# Editing a minibinder against a Clostridiaceae pyridoxamine 5'-phosphate oxidase

Target sequence: MTIPEKLLDLLEKEKLCFLSTSHQDQPHVSLMNFTYLPENDLIILTSRANTTKMSYINHNPCVALLFTSLSETKHPPVSCTVYGKAHVTNPNQDDFYRQAHLQRHPGMESFIIGEHIAVVTVQIQHGTIANIQDQVSNWSAEDATSL

Starting binder, 72 residues: HHSDEDEDEALLFAILKSLKRRLEALLAALEASGSDSPNTRNLARAVRAFLRLIDSALNNGDVDEFFREYFN

Folding the sequences together gives this model.
Amino acid sequence: MTIPEKLLDLLEKEKLCFLSTSHQDQPHVSLMNFTYLPENDLIILTSRANTTKMSYINHNPCVALLFTSLSETKHPPVSCTVYGKAHVTNPNQDDFYRQAHLQRHPGMESFIIGEHIAVVTVQIQHGTIANIQDQVSNWSAEDATSL
Amino acid sequence: HHSDEDEDEALLFAILKSLKRRLEALLAALEASGSDSPNTRNLARAVRAFLRLIDSALNNGDVDEFFREYFN
């Protein structure tokens, strides 16, 4: 996968992203702990099952994730919007994802472990990178020929 | 009022206060940039909207809606 370095830096340094979901032209935005799995180009999220975001994902798996500088302010802010497909995982396959997510976010156990908490994976497909001067570049997950 | 769940509620308030500080810092950096770009305006608008949700949760003392619908 050819994840841009600025996005990779955000995925390594940050703990939170904004999740945008939608259904029937109704958007919803939430703030999510995330865990990046580089081997699969997946983002792990967990969510209470009976929520607006989960209802929207079940009807429309197309989502956007916005990564931005929330943990440090010494650099000019960068934003990366990632578009992908969200999948609610099979409960009998959740343990690996929950443990990886808990390892990344040890203080967030109550948002990760529980029968009322679903695991969602987002397969990264493409995105944009912008800085505060609105300089934008695009990338896609399958653009391997540019090596 | 105190209950056995006061410690869980204290954790949620601590999370809200931490989120507020981080979002305020981001908003300040966006405003200090002097940028009038659409991307900067849209991000700042989203951050302000979340700050309003957090302030409402903190002011009302009822954080359950925020954590059910807008956080994880």
């Amino acid at each position: 996968m050819t994840i841009p370095e600025k996005l990779l830096d955000l995925l390594e340094k940050e703990k939170l992203c904004f999740l945008s979901t939608s259904h029937q032209d109704q958007p919803h935005v939430s703030l999510m702990n995330f865990t990046y799995l580089p081997e699969n180009d997946l983002i792990i999220l967990t969510s209470r099952a009976n929520t607006t975001k989960m209802s929207y994902i079940n009807h429309n798996p197309c989502v956007a994730l916005l990564f931005t500088s929330l943990s440090e302010t010494k650099h000019p802010p960068v934003s990366c919007t990632v578009y992908g497909k969200a999948h609610v995982t099979n409960p009998n396959q959740d343990d690996f994802y929950r443990q990886a997510h808990l390892q990344r976010h040890p203080g967030m156990e109550s948002f990760i472990i529980g029968e009322h908490i679903a695991v969602v994976t987002v397969q990264i497909q493409h995105g944009t990178i912008a800085n505060i001067q609105d300089q934008v570049s695009n990338w896609s997950a399958e653009d391997a020929t540019s090596l | 009022h105190h209950s056995d769940e006061d410690e869980d509620e204290a954790l949620l308030f601590a999370i809200l206060k931490s989120l507020k500080r981080r979002l305020e810092a981001l908003l300040a950096a966006l405003e200090a940039s002097g940028s009038d770009s659409p991307n900067t305006r849209n991000l700042a608008r989203a951050v302000r909207a979340f700050l309003r949700l957090i302030d409402s949760a903190l002011n009302n003392g009822d954080v359950d809606e925020f954590f059910r619908e807008y956080f994880n």

The site on the oxidase spanned strands bearing F18, H28 and L31, loops bearing L70, P77, M108 and I132, and helical residues T52 and F111. The binder met it with three helices and their adjoining loops. All structures and outcomes here were computed from modeled complexes, not measured.

## Step 1: L to F at position 19, F to M at position 71

Binder L19 lay against target L31, and binder F71 against target L31, M108 and F111. The pair was worth a look, because it greatly impaired predicted binding. F19 shifted to target L16, while M71 kept only target L31. Either change could have disturbed this hydrophobic patch.

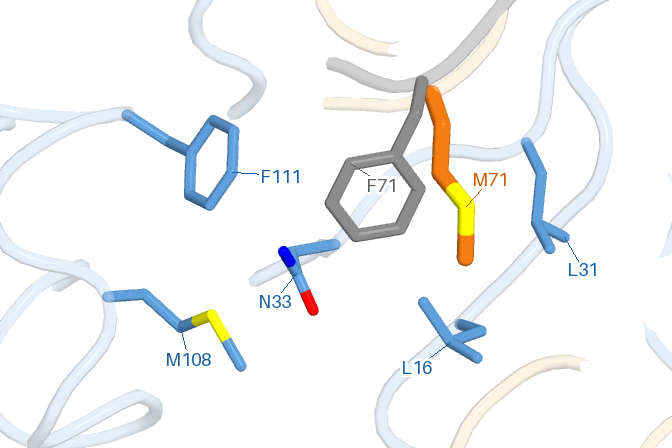
F to M at position 71 (old side chain gray, new orange), with target L16, L31, N33, M108 and F111 in blue. Dashes in these pictures mark polar contacts in a single prediction; the discussion ignores those that don't recur across predictions.

## Step 2: E to R at position 7

Binder E7, in the first helix, had no steady target contact. The variant's predicted grip was tighter than before, and it became the running best. R7 made no lasting contact either, so contacts did not explain the gain. Reversing a charge in this acidic stretch may have eased repulsion.

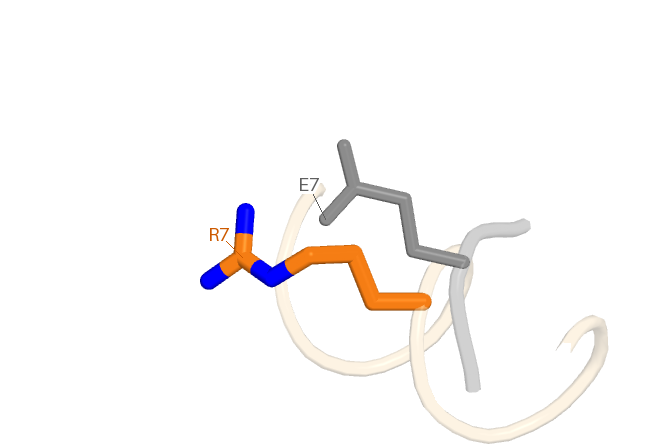
E to R at position 7, with no target residue close enough to draw.

## Step 3: L to Q at position 11, F to M at position 71

Binder L11 grazed target G107 and S110, while binder F71 rested on target L16, L31, M108 and F111. Our calculations indicated that the pair strongly disfavored complex formation. Q11 had no steady partner, and both M71 and binder I15 lost target M108 and F111, suggesting that this edge of the interface had loosened.

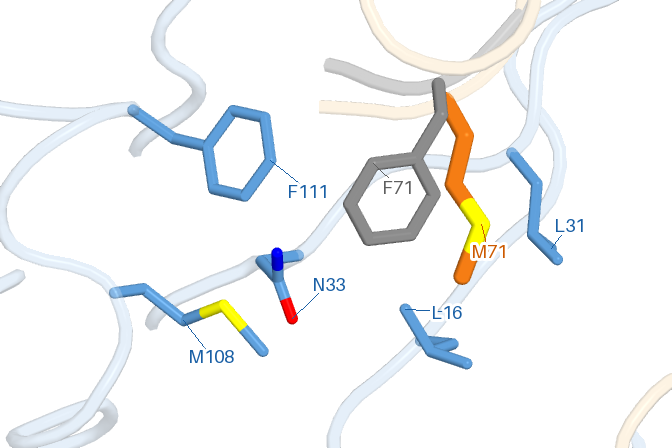
F to M at position 71, with target L16, L31, N33, M108 and F111.

## Step 4: I to L at position 15

Binder I15, in the first helix, sat against target M108 and F111. This small edit deserved a look, because it impaired predicted binding. Leucine kept both partners, leaving the loss unexplained by contacts. Isoleucine's branch near the backbone may simply have fitted better.

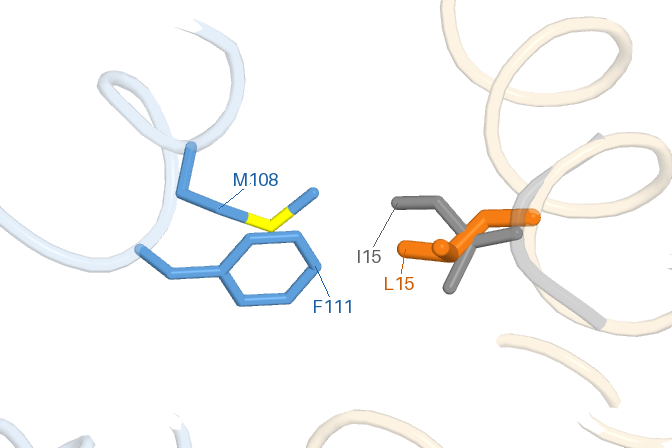
I to L at position 15, with target M108 and F111.

## Step 5: L to A at position 12, F to M at position 71

Binder L12 and F71 both touched target F111, with F71 also reaching target L16, L31 and M108. The variant's predicted grip was far looser than before. The complex could not be modeled reliably, so new contacts were unknown. Shrinking two partners of target F111 plausibly left too little to hold it.

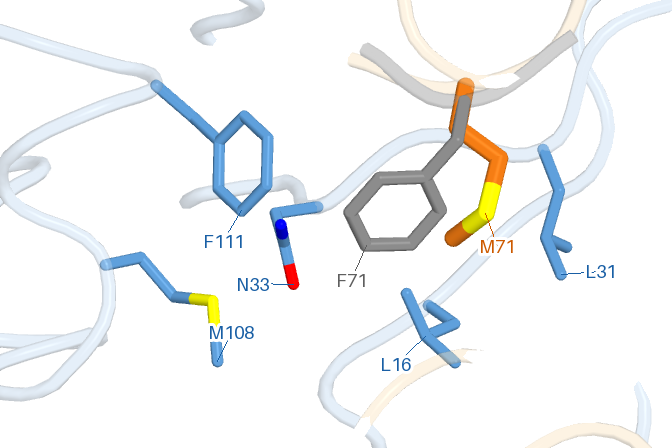
The position 71 edit, F to M, with target L16, L31, N33, M108 and F111.

## Step 6: F to M at position 71

Binder F71, just past the third helix, bridged target L16, L31, M108 and F111. Calculations indicated that this edit alone strongly disfavored complex formation. M71 kept the two leucines but lost target M108 and F111, and neighboring binder N72 rearranged its hydrogen bonds to target N33. A flexible methionine apparently could not replace the broad, rigid ring. This edit could have accounted for the losses in steps 1, 3 and 5.

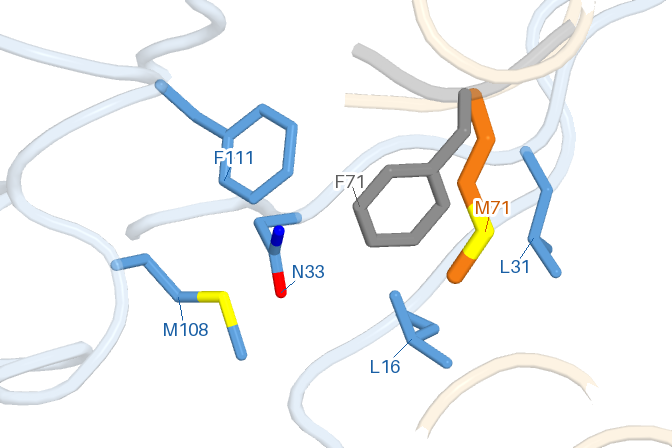
F to M at position 71, beside target L16, L31, N33, M108 and F111.

## Step 7: L to A at positions 19 and 26

Along the first helix, binder L19 covered target L31, and binder L26 covered target L70 and P77. The pair merited attention, because it severely impaired predicted binding. A19 only brushed target L31, and A26 target S69 and L70. Methyl groups were probably too short to bury these surfaces, though the two losses could not be separated.

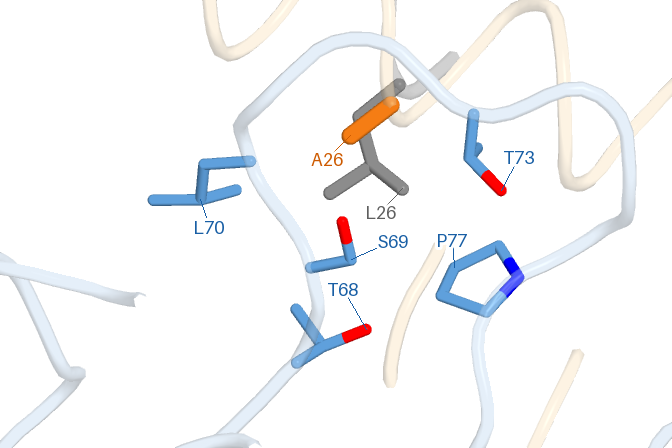
L to A at position 26, with target T68, S69, L70, T73 and P77.

## Step 8: L to R at position 30

Binder L30 leaned on target P77. The variant's modeled grip was looser than before. R30 merely grazed target I132, and binder L26 also lost target P77, although binder S37 gained a hydrogen bond to target D134. The proline's nonpolar ring seemed better served by leucine than by a long, charged chain.

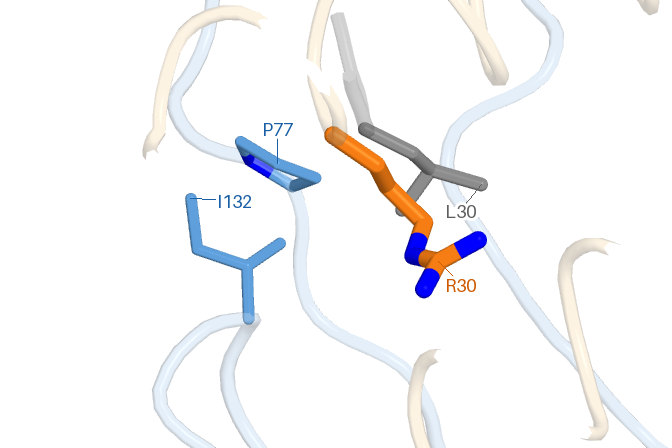
L to R at position 30, with target P77 and I132.

## Step 9: R to I at position 22, F to L at position 67

Binder R22 made slight contact with target L70, and binder F67, in the third helix, met target F111. Our calculations indicated that the pair strongly disfavored complex formation. I22 settled against target L70, but L67 had no steady partner, and binder L12 also lost target F111. The missing aromatic contact was a plausible cause, though it was not isolated.

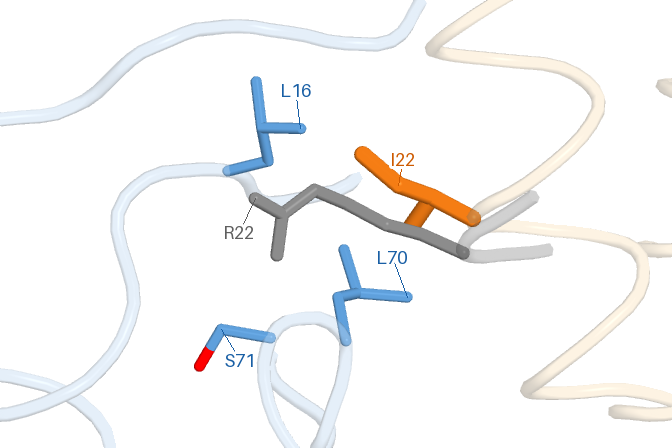
R to I at position 22, with target L16, L70 and S71.

## Step 10: D to A at position 8, N to M at position 39

Binder D8 had no steady partner, while binder N39, in the second helix, hydrogen-bonded to target D134. The pair was worth a look, because it improved predicted binding, and both edits entered the running best. A8 stayed out of contact, whereas M39 spread across target P77, V78, S79, A130 and N131. Broad packing may have outweighed the lost hydrogen bond, but removing a negative charge could also have helped.

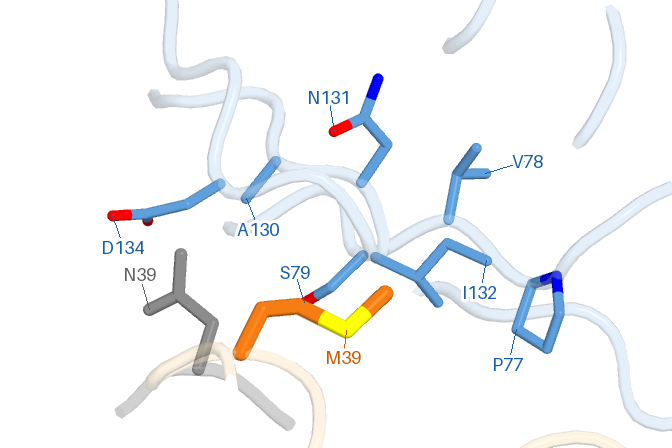
N to M at position 39, with target P77, V78, S79, A130, N131, I132 and D134.

## Step 11: R to Q at position 68, F to M at position 71

Binder R68 skimmed target R48, N50, T51 and K53, and binder F71 lay on target L31, M108 and F111. The variant's predicted grip was much looser than before. Q68 met target R48 and formed a backbone hydrogen bond to target K53, but M71 kept only target L31. Whatever glutamine offered, it apparently could not offset the lost ring.

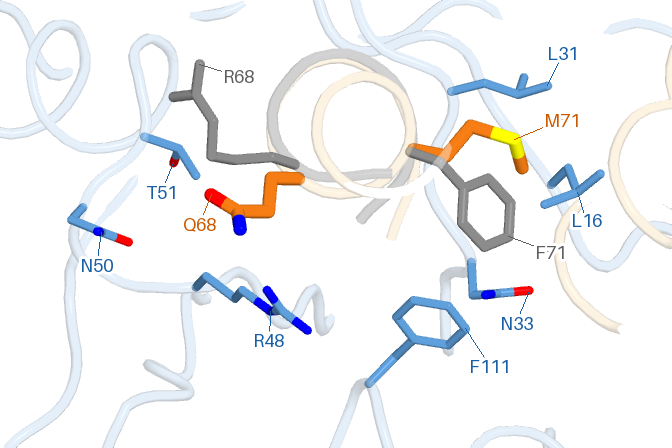
F to M at position 71 and R to Q at position 68, with target L16, L31, N33, R48, N50, T51 and F111.

## Step 12: L to Q at position 11

In the running best, binder L11 had no steady target contact. Calculations indicated that the edit was roughly neutral toward complex formation, and it was not kept. Q11 likewise found no partner. This peripheral position seemed to tolerate polarity, pointing to position 71 as the source of the loss in step 3.

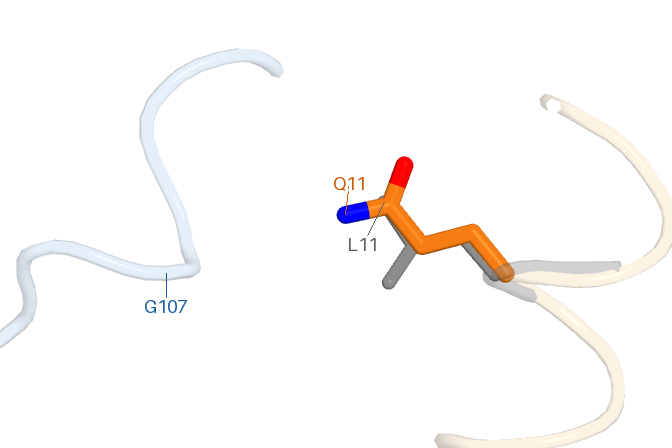
L to Q at position 11, with target G107.

## Step 13: F to M at position 71

With binder M39 now in place, binder F71 still touched target L31, M108 and F111. The edit warranted a look, because it sharply impaired predicted binding. M71 retained only target L31, while binder L26 lost target L70 and binder F50 lost target V29 and S30. The ring may have helped seat the other helices too.

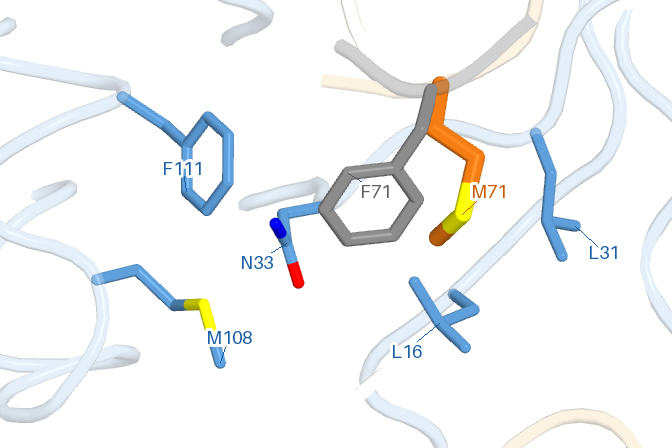
F to M at position 71, near target L16, L31, N33, M108 and F111.

## Step 14: F to Y at position 67, E to V at position 69

Binder F67 touched target F111. Binder E69 hydrogen-bonded to target T52, at both side chain and backbone, and through its own backbone to target H28. The variant's predicted grip was far looser than before. Y67 still reached target F111, but V69 kept only the bond to target H28. Valine's side chain cannot accept hydrogen bonds, which likely mattered, although the tyrosine hydroxyl may have contributed.

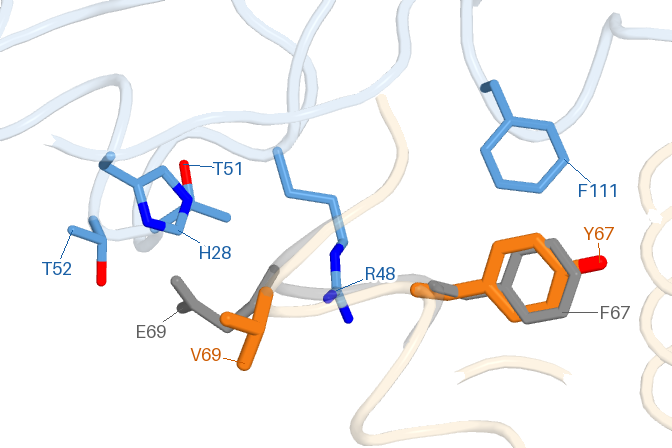
E to V at position 69 and F to Y at position 67, with target H28, R48, T51, T52 and F111.

## Step 15: S to A at position 35, L to E at position 43

Binder S35, in a loop, hydrogen-bonded to the backbone of target I132, and binder L43, in the second helix, rested on target T68. Our calculations indicated that the pair strongly disfavored complex formation. A35 lost contact. E43 touched target L66 and hydrogen-bonded to target T68 and S79, while binder M39 lost target P77 and V78. The new bonds perhaps failed to repay a partly buried charge and the missing serine hydroxyl.

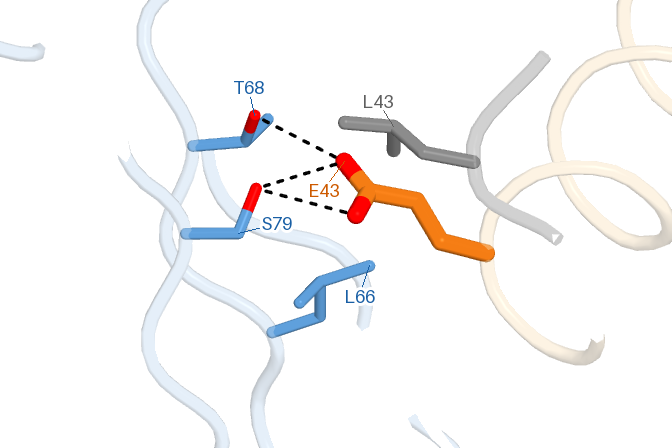
L to E at position 43, with target L66, T68 and S79.

## Step 16: A to R at position 29, A to L at position 46

Binder A29 touched target P77, and binder A46 had no steady partner. The pair was worth examining, because it improved predicted binding, and both edits joined the running best. R29 kept target P77, lay along target E72 and T73, and hydrogen-bonded to the S69 side chain and the backbones of S69, E72 and H75 in that target loop. L46 reached target F18. Arginine's several donors suit exposed backbone carbonyls, and leucine suits an aromatic face, so either or both may have helped.

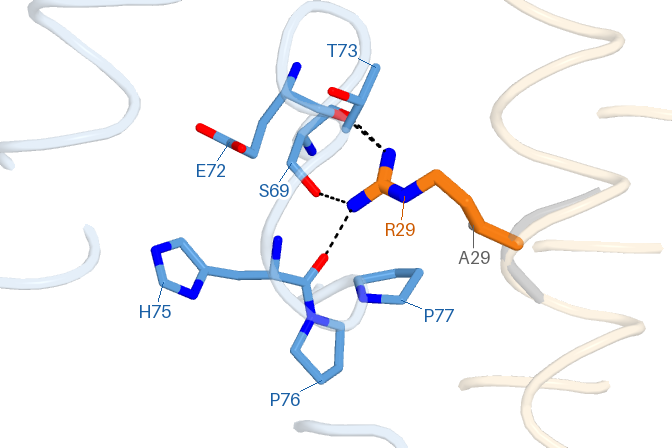
A to R at position 29, with target S69, E72, T73, H75, P76 and P77.

## Step 17: F to M at position 71

Binder F71 continued to span target L31, M108 and F111. The variant's predicted grip was looser than that of the running best. M71 again held only target L31, and binder I15 lost target F111. The penalty was milder than in steps 6 and 13, perhaps because binder R29 and L46 supplied support elsewhere.

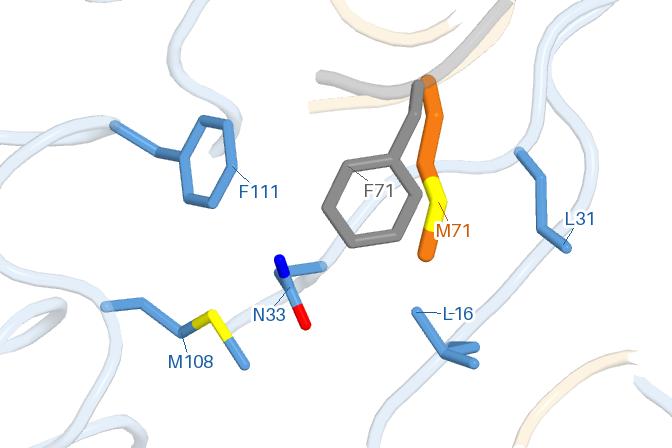
F to M at position 71, among target L16, L31, N33, M108 and F111.

## Step 18: R to Q at position 22, F to M at position 71

Binder R22 lightly touched target L16 and L70, and binder F71 covered target L31, M108 and F111. Calculations indicated that the pair disfavored complex formation. Q22 only brushed target L70, and M71 lost target M108 and F111. The resemblance to step 17 suggested that the missing ring was again responsible.

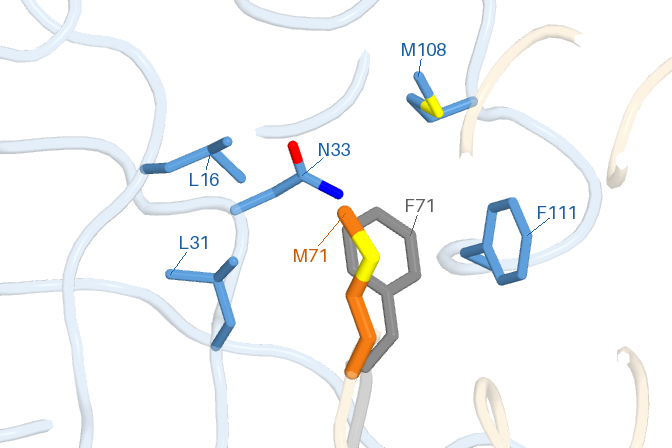
F to M at position 71, alongside target L16, L31, N33, M108 and F111.

## What the target wants from a binder

The best design came from step 16 and carried R7, A8, R29, M39 and L46. Its interface was modeled with confidence, and its predicted binding was far better than the starting binder's.

Final binder: HHSDEDRAEALLFAILKSLKRRLEALLARLEASGSDSPMTRNLARLVRAFLRLIDSALNNGDVDEFFREYFN

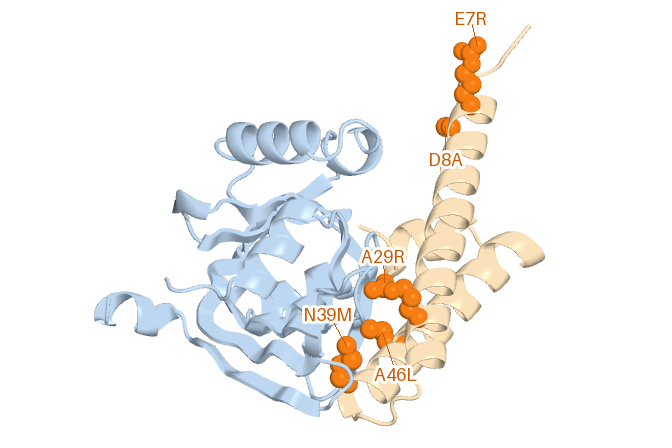
The final complex, target pale blue and binder pale orange, with side chains changed from the start as orange spheres.

The predictions favored well-fitted hydrophobic cover over target L31, M108 and F111. The clearest preferences were phenylalanine over methionine at binder position 71 and isoleucine over leucine at 15, supported by binder L19 and aromatic F67. Around target P77, they favored binder L26, L30 and M39, with binder L43 on target T68 and binder L46 and F50 on target F18.

Polar groups were favored where they had defined partners: binder R29 at the target's S69 to H75 loop, binder E69 at target T52, and binder S35 at target I132. Binder Y70 and N72 also paired with the backbone of target L31. Away from the interface, less negative charge near the binder's N-terminus appeared helpful.

The predictions argued against shrinking the hydrophobic anchors, putting charge at binder positions 30 or 43, and stripping hydrogen-bonding groups from 35 or 69. Apart from positions 7, 15, 30 and 71, these preferences rested on paired edits or modeled contacts alone and remained less certain.